# Interface swaps in a minibinder against a CopG domain protein

The target is a ribbon-helix-helix CopG domain-containing protein from Halobacteria.

Target sequence: MSDELEELRKKTERGDRNDEIRTEADSAFVDELVDAIEAVDSGERPKTVAVRDQPVAALLATLDEDDAEMTAVGNALEEALGRECSEGFDRSEIVRLAVRVGLETATPEKTEQLSDAVGRHAQQNI

Starting binder sequence: SIEEVLANYPGYYVSAIYEVEFEGEEYTILVLQDKKGNAEYFIFDEDGTVYDLGDYIAINPDPDDAKNLDKADLFEILRVWKENQ

Predicted structure:
């Protein structure tokens, strides 16, 4: 009983301290992200990511020939992101969703920082 | 030739042709797209040798952005391709 309460208290206290430290580091990282977003928008940095992965390319080519399977995969990825299901997925959409799922699963704080940077960039340019 | 490449991709059309100098050499980047918006990328070197990037998964923006690649995008494609030669 008391060990469980102590463990909960430890997690809460660590979370608060980590949040303060991460907020300072997060602010600097978010600033860099905003600068990078501006560079991409201006054409100084690429908006295209080129990656070679032969097995994944074969998977995508296979999905491209099977609309039912591509839709199933796309909707599974959107569900993983908490989004509504869609139709009409293409290869680029599958890859974009898969990258977002992977980042959200492994490093959700980076996804949150990206969202913050996108929001701040949009605010600056409206 | 572009016609020979296109003949191997039924249902695709030429979406864009880019001519770019990279690291002192001239390249042509050909983009084929289908009606779904999938893009296939090809590099023609100075000698006219064609490299099919079908082994690559490039994260493209939507189909409209594949028609509007900037020099930075073209350099990124060529950079990655050269690193894998």
């Amino acid at each position: 009983m008391s060990d469980e309460l102590e463990e909960l208290r430890k997690k809460t206290e660590r979370g608060d301290r980590n949040d303060e430290i991460r907020t300072e580091a997060d602010s600097a990282f978010v600033d860099e992200l905003v600068d990078a977003i501006e560079a991409v928008d201006s054409g100084e940095r690429p908006k295209t990511v080129a990656v070679r992965d032969q097995p994944v390319a074969a998977l995508l080519a296979t999905l491209d020939e099977d609309d039912a399977e591509m839709t199933a995969v796309g909707n599974a990825l959107e569900e993983a992101l908490g989004r509504e299901c869609s139709e009409g997925f293409d290869r680029s959409e599958i890859v974009r969703l898969a990258v977002r799922v992977g980042l959200e699963t492994a490093t959700p704080e980076k996804t949150e920082q990206l969202s913050d940077a996108v929001g701040r960039h949009a605010q600056q340019n409206i | 030739s572009i016609e020979e490449v296109l003949a191997n991709y039924p249902g695709y059309y030429v979406s864009a042709i880019y001519e770019v100098e990279f690291e002192g050499e001239e390249y042509t980047i050909l983009v084929l797209q289908d009606k779904k918006g999938n893009a296939e990328y090809f590099i023609f070197d100075e000698d006219g040798t064609v490299y099919d990037l079908g082994d690559y998964i490039a994260i493209n923006p939507d189909p409209d952005d594949a028609k509007n690649l900037d020099k930075a995008d073209l350099f990124e494609i060529l950079r990655v391709w050269k690193e894998n030669q």

All structures and binding outcomes here are computed predictions, untested by experiment.

## Design 1: I57Y/V80M

In the starting binder, the first reference, I57 of strand 5 pairs backbones with target V51 and contacts target D53, V56, A57 and L60. Binder V80, in helix 3, touches target A50. The swaps are predicted to weaken binding. No reliable complex emerges, possibly because tyrosine crowds a site that fits isoleucine.

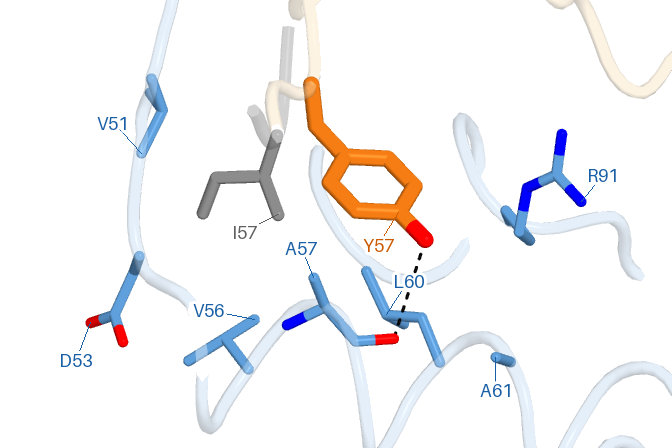
I57Y, with the old side chain gray, the new one orange, and target residues including V51, V56, A57 and L60 blue. Throughout, dashed lines are the polar contacts of just the one model drawn; the discussion ignores those that don't recur across predictions.

## Design 2: K36Q/E76R

Binder loop residue K36 forms salt bridges with target D64 and D67, while E76 in helix 3 rests against target P46. By the model, this design is far less likely to bind. Its placement is uncertain, but neutral glutamine cannot keep the salt bridges, which may contribute.

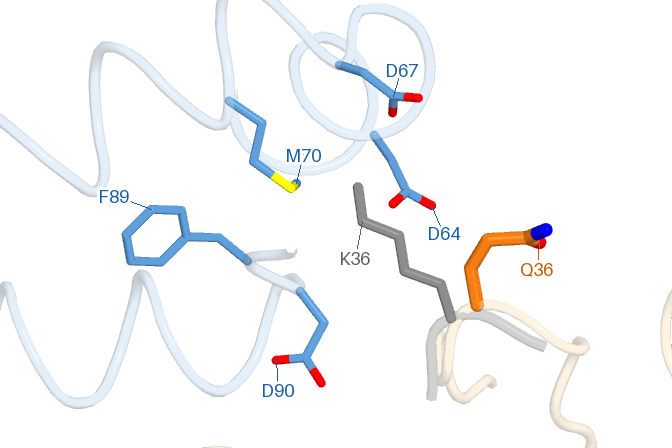
K36Q overlaid on the reference pose, near target D64 and D67.

## Design 3: N60K/A72V

Binder loop residue N60 grazes target T48 and S92, and A72 in helix 3 lies against target R45 and P46. The pair is predicted to be very harmful. The model finds no convincing arrangement; valine may be too bulky, or lysine may be repelled by nearby target R96.

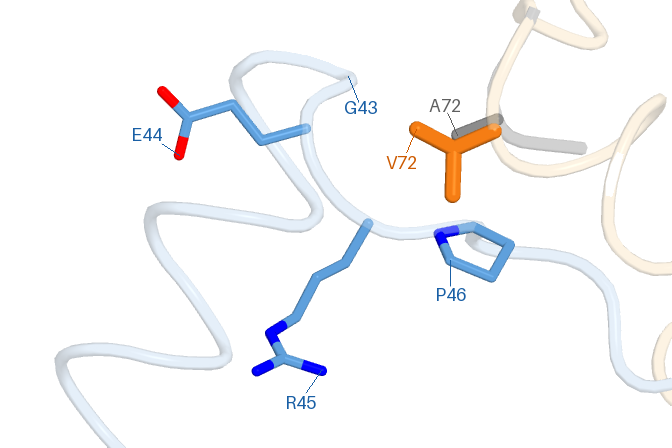
A72V overlaid on the reference pose, beside target R45 and P46.

## Design 4: Y56K/V80P

Y56, in a binder loop, contacts target V51 and R52, and binder V80 meets target A50. Predicted binding weakens sharply, with no dependable pose. Lysine brings a like charge toward target R52, and proline tends to break helices, so either could be responsible.

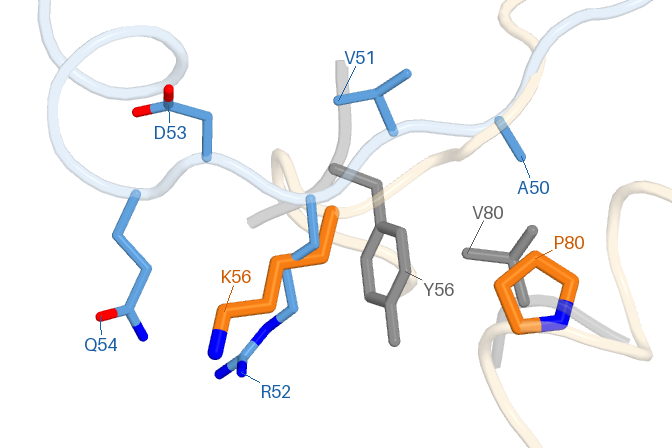
Y56K/V80P overlaid on the reference pose, with target A50, V51 and R52.

## Design 5: P61H/D73V

Binder loop residue P61 lightly touches target K47, T48, S92 and R96. D73 in helix 3 hydrogen-bonds to the target backbone at K47 and T48 and forms a salt bridge with that lysine. Binding becomes much less likely in the model. The pose is unresolved, but a valine side chain cannot supply those polar bonds.

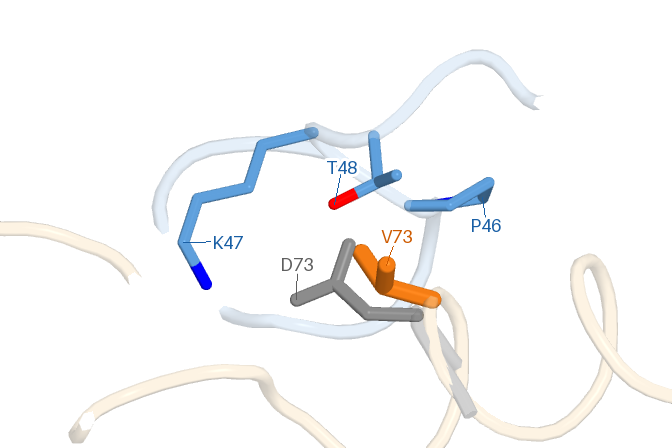
D73V overlaid on the reference pose, against target P46, K47 and T48.

## Design 6: D55I/D73H

Binder loop residue D55 forms a salt bridge with target R52 and a hydrogen bond with target Q54, while D73 holds the target's P46–T48 loop. These swaps are predicted to weaken binding greatly. No trustworthy complex results, plausibly because both remove carboxylates facing basic target residues.

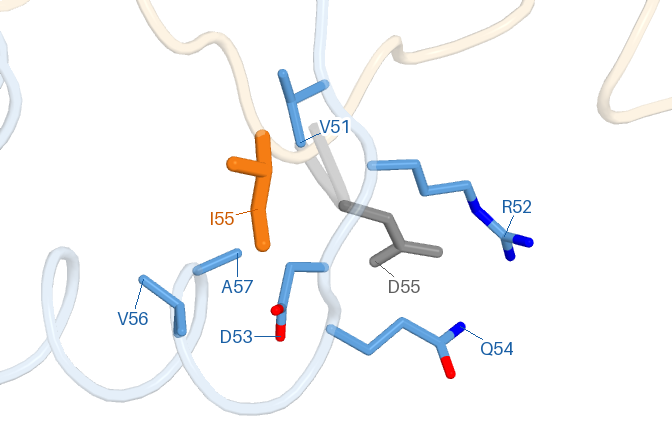
D55I overlaid on the reference pose, near target R52, D53 and Q54.

## Design 7: A72V/V80T

In binder helix 3, A72 touches target R45 and P46, and V80 touches target A50. The model rates the pair as very harmful and cannot place the binder reliably. The shared result with design 3 suggests little room at position 72, although A72V is not isolated.

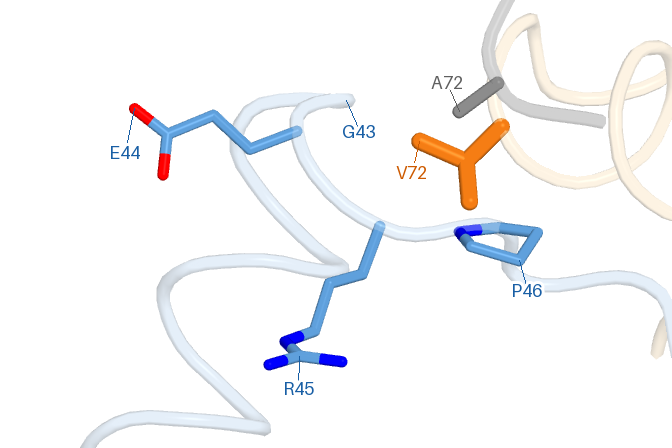
A72V overlaid on the reference pose, alongside target G43 through P46.

## Design 8: Y56K/I59V

Binder Y56 lies against target V51 and R52, and I59 in strand 5 pairs backbones with target V49. This design is less likely to bind, by the model. V59 keeps the pairing and touches target V95. K56 loses target V51 and sits close to target R52, so charge repulsion is a plausible cause.

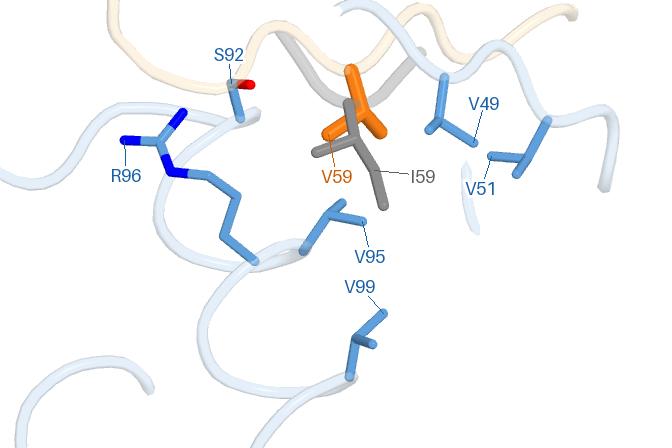
I59V among target V49, S92, V95 and R96.

## Design 9: D62S/E76L

Binder loop residue D62 grazes target R96, and E76 contacts target P46. The swaps are predicted to strengthen binding, and both carry forward into a new reference. S62 remains peripheral, while L76 reaches target T48 as well as P46. Binder Y12 gains a hydrogen bond to target R91, though binder A39 and D55 lose backbone bonds. Leucine probably suits this largely nonpolar patch better than glutamate, but the swaps are not tested separately.

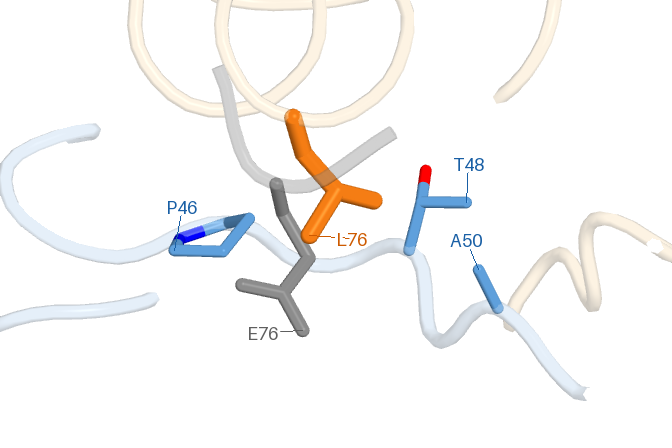
E76L beside target P46, T48 and A50.

## Design 10: N38R/N60R

N38 in binder strand 3 hydrogen-bonds to target D64 and the backbone of target R91. The backbone of binder N60 now bonds to target S92 and R96. The predicted effect is very harmful, leaving no settled pose. Long, positive arginines may fit poorly near target R91 and R96.

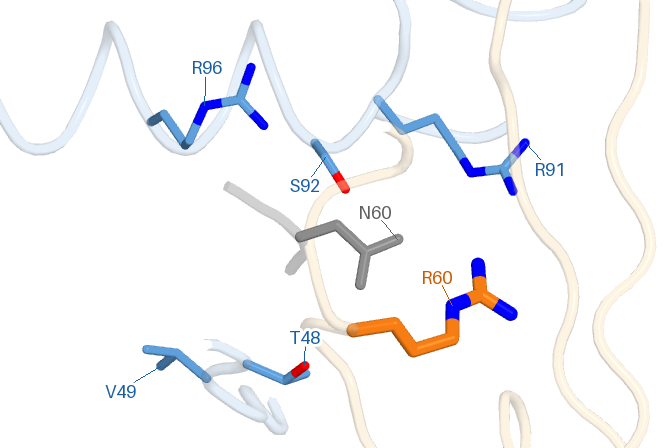
N60R overlaid on the reference pose, near target S92 and R96.

## Design 11: A58G/D70A

A58 in binder strand 5 lightly touches target T48–A50 and S92. Loop residue D70 meets target G43 and forms a salt bridge with target K47. Modelled binding is far weaker. A70 keeps only the glycine contact, G58 touches less of the target, and binder D55 loses its hydrogen bond to target Q54. A more flexible strand and an uncompensated loss of the salt bridge may both matter.

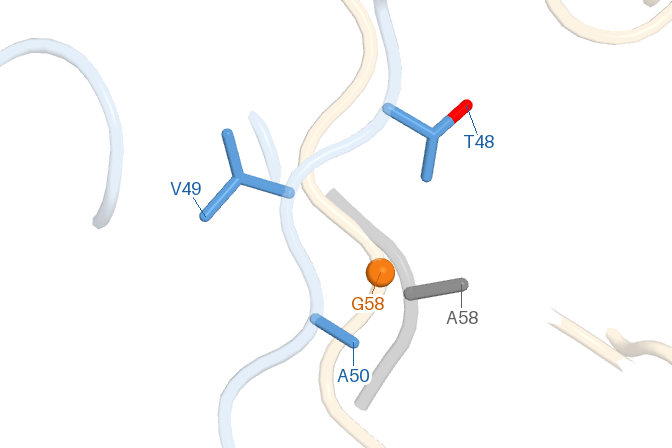
A58G opposite target T48, V49 and A50.

## Design 12: Y56H/I59M

Binder Y56 spans target A50–R52, while I59 nestles among target V49, V51, S92, V95 and R96. The pair is predicted to be harmful. H56 retains only target R52, and M59 keeps its backbone pairing but touches only target V49 and V95. Reduced packing along the strand likely explains the decline.

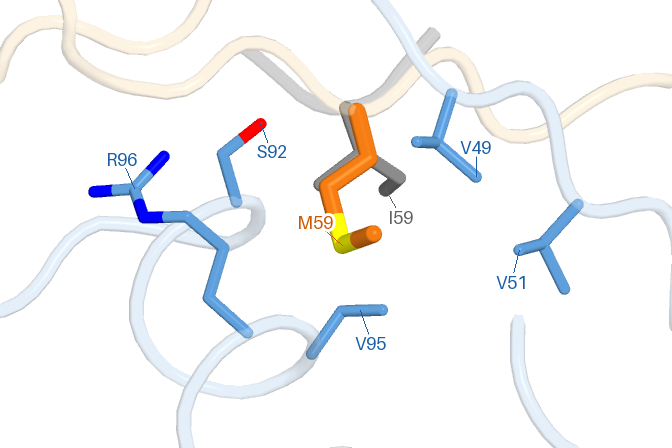
I59M with target V49, V51, S92, V95 and R96.

## Design 13: E40Q/L76Y

E40 in binder strand 3 forms a salt bridge with target R91, and L76 covers target P46 and T48. The model makes this design less likely to bind. Y76 extends to target V49 and A50, hydrogen-bonding to the latter's backbone. However, the salt bridge disappears and binder D73 loses a hydrogen bond to target T48, losses that may outweigh the gains.

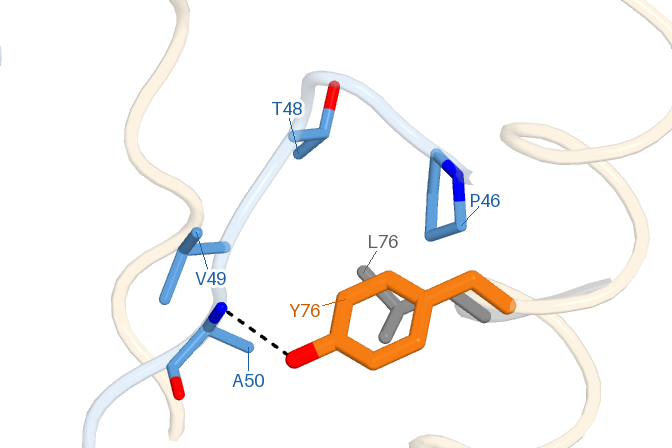
L76Y against target P46, T48, V49 and A50.

## Design 14: N60L/D70Y

Binder N60 bonds through its backbone to target S92 and R96, and D70 engages target G43 and K47. Predicted binding strengthens greatly, and both swaps join the reference. Binder L60 preserves the backbone bonds. Y70 lies against target G43 and K47 and hydrogen-bonds to the backbone of target D41. Target K47 now pairs with binder D65 instead of D70 and D73. Tyrosine's reach may compensate for the lost charge as alanine could not, though leucine may also contribute.

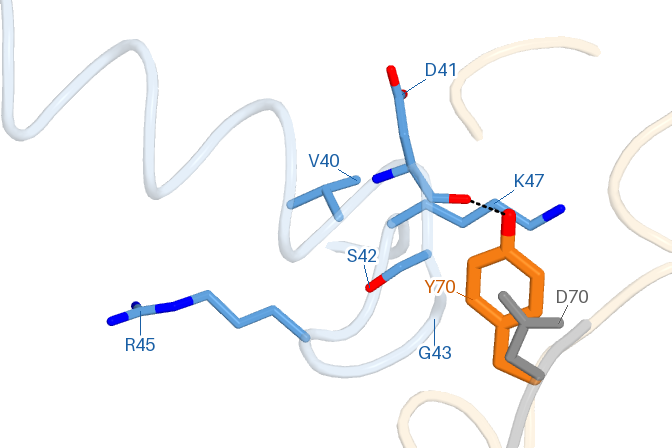
D70Y near target D41, G43 and K47.

## Design 15: V31I/I59V

V31 in binder strand 2 has no persistent target contact, whereas I59 touches target V49, S92, V95 and R96. Together the swaps are predicted to weaken binding. The contacts stay the same and do not explain the result.

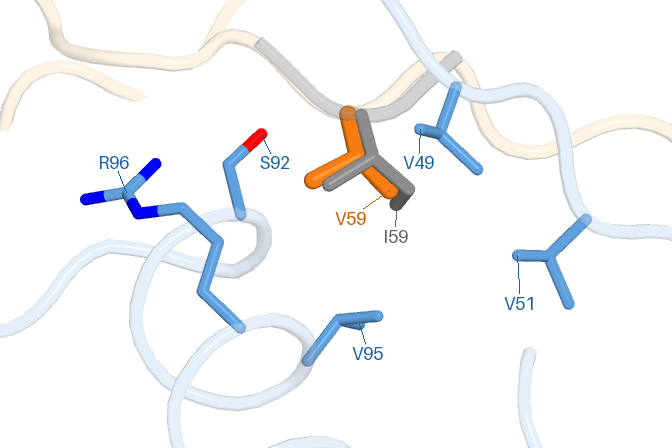
I59V facing target V49, S92, V95 and R96.

## Design 16: K36F/E40D

Binder K36 forms salt bridges with target D64 and D67, as E40 does with target R91. This design is much less likely to bind, by the model, and its position is poorly defined. Phenylalanine removes a charge and aspartate shortens the reach of another, probably undermining these pairings.

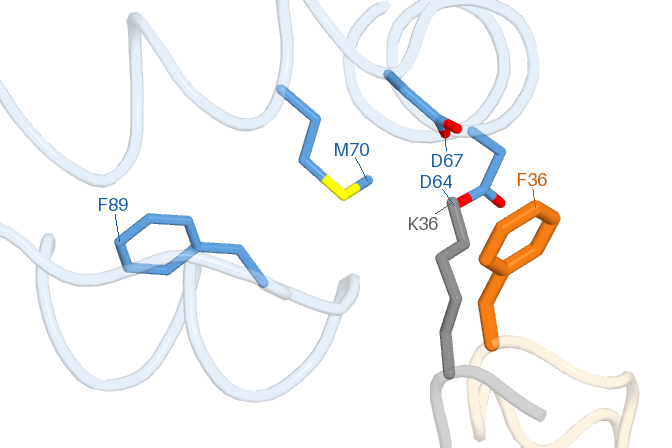
K36F near target D64, D67, M70 and F89.

## Design 17: A58I/I59V

In binder strand 5, A58 only brushes target V49, A50 and S92, while I59 pairs with target V49. The swaps are predicted to be helpful, and both enter the reference. I58 rests against target T48 and A50 and gains a backbone hydrogen bond to target S92. V59 keeps the earlier contacts, and binder L76 reaches target V49. Since I59V accompanies predicted losses in designs 8 and 15, added packing at position 58 is a plausible, though not isolated, explanation.

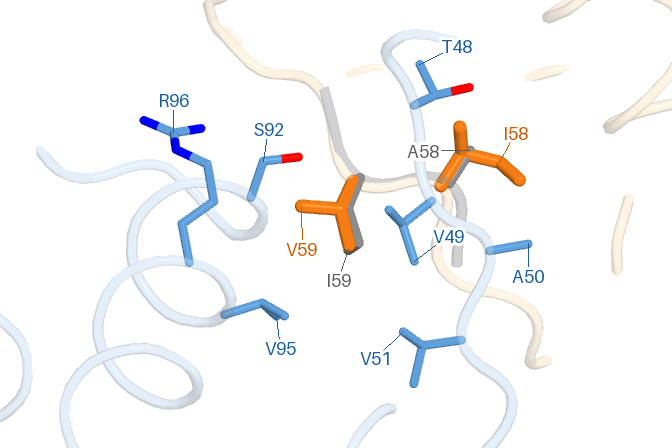
A58I/I59V with target T48, V49, A50, S92 and V95.

## Design 18: D73Q/V80I

Binder D73 touches target P46 and hydrogen-bonds to target K47 and T48, while V80 skims target A50. The pair is predicted to weaken binding substantially. I80 makes firmer contact, but Q73 retains only target P46. Binder Y70 rearranges its bonds, and binder D65 and N68 lose contacts with target K47. The target loop appears to need aspartate's short, charged side chain.

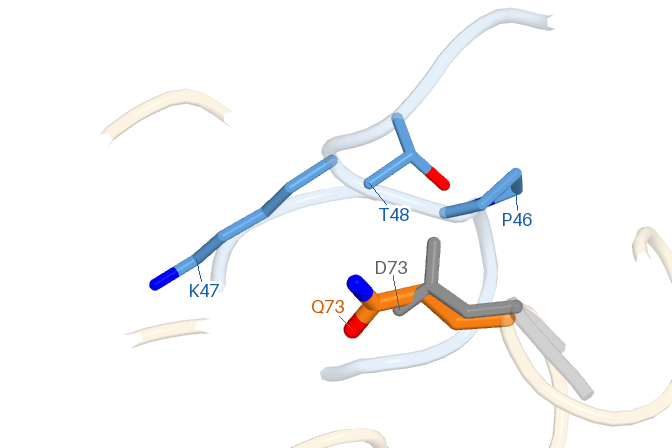
D73Q beside target P46, K47 and T48.

## Final design: A58I/I59V/N60L/D62S/D70Y/E76L

Design 17 is the best overall, combining its swaps with those of designs 9 and 14. It has a confidently modelled interface and is predicted to be far more likely to bind than the start.

Final binder sequence: SIEEVLANYPGYYVSAIYEVEFEGEEYTILVLQDKKGNAEYFIFDEDGTVYDLGDYIIVLPSPDDAKNLYKADLFLILRVWKENQ

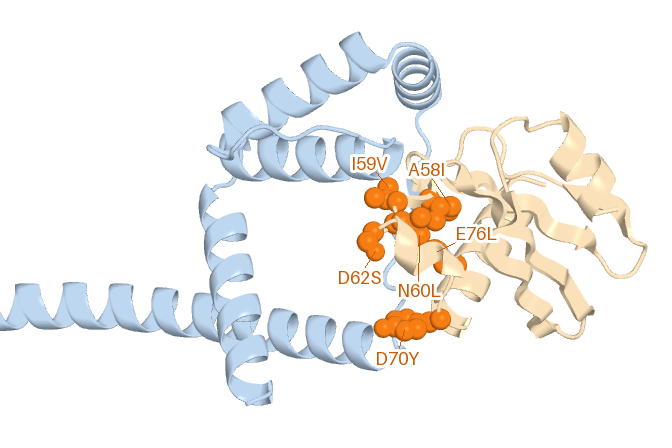
The whole final complex, with the target pale blue, the binder pale orange, and side chains that differ from the start as orange spheres.

## What the predictions favor

The predictions favor a binder strand at positions 57–59 that pairs backbones with target V49 and V51 and carries branched aliphatic side chains: isoleucine at 57 and 58, and valine or isoleucine at 59. Along the target's G43–A50 stretch, they favor binder tyrosine at 70, a small alanine at 72, a hydrogen-bonding aspartate at 73 and leucine at 76.

Around this core, the preferred design matches charges: binder K36 with target D64 and D67, binder E40 with target R91, binder D55 with target R52, and binder D65 with target K47. It also keeps the hydrogen bonds of binder N38 and the aromatic ring of binder Y56.

Because the swaps come in pairs, individual effects remain inferences. With that limit, the predictions argue against replacing binder D73, disrupting the salt bridges at 36, 40 or 55, or adding positive charge at 38, 56, 60 or 76. They also disfavor extra bulk at binder positions 57 and 72, glycine or methionine in the pairing strand, and the tested replacements of V80, including helix-breaking proline.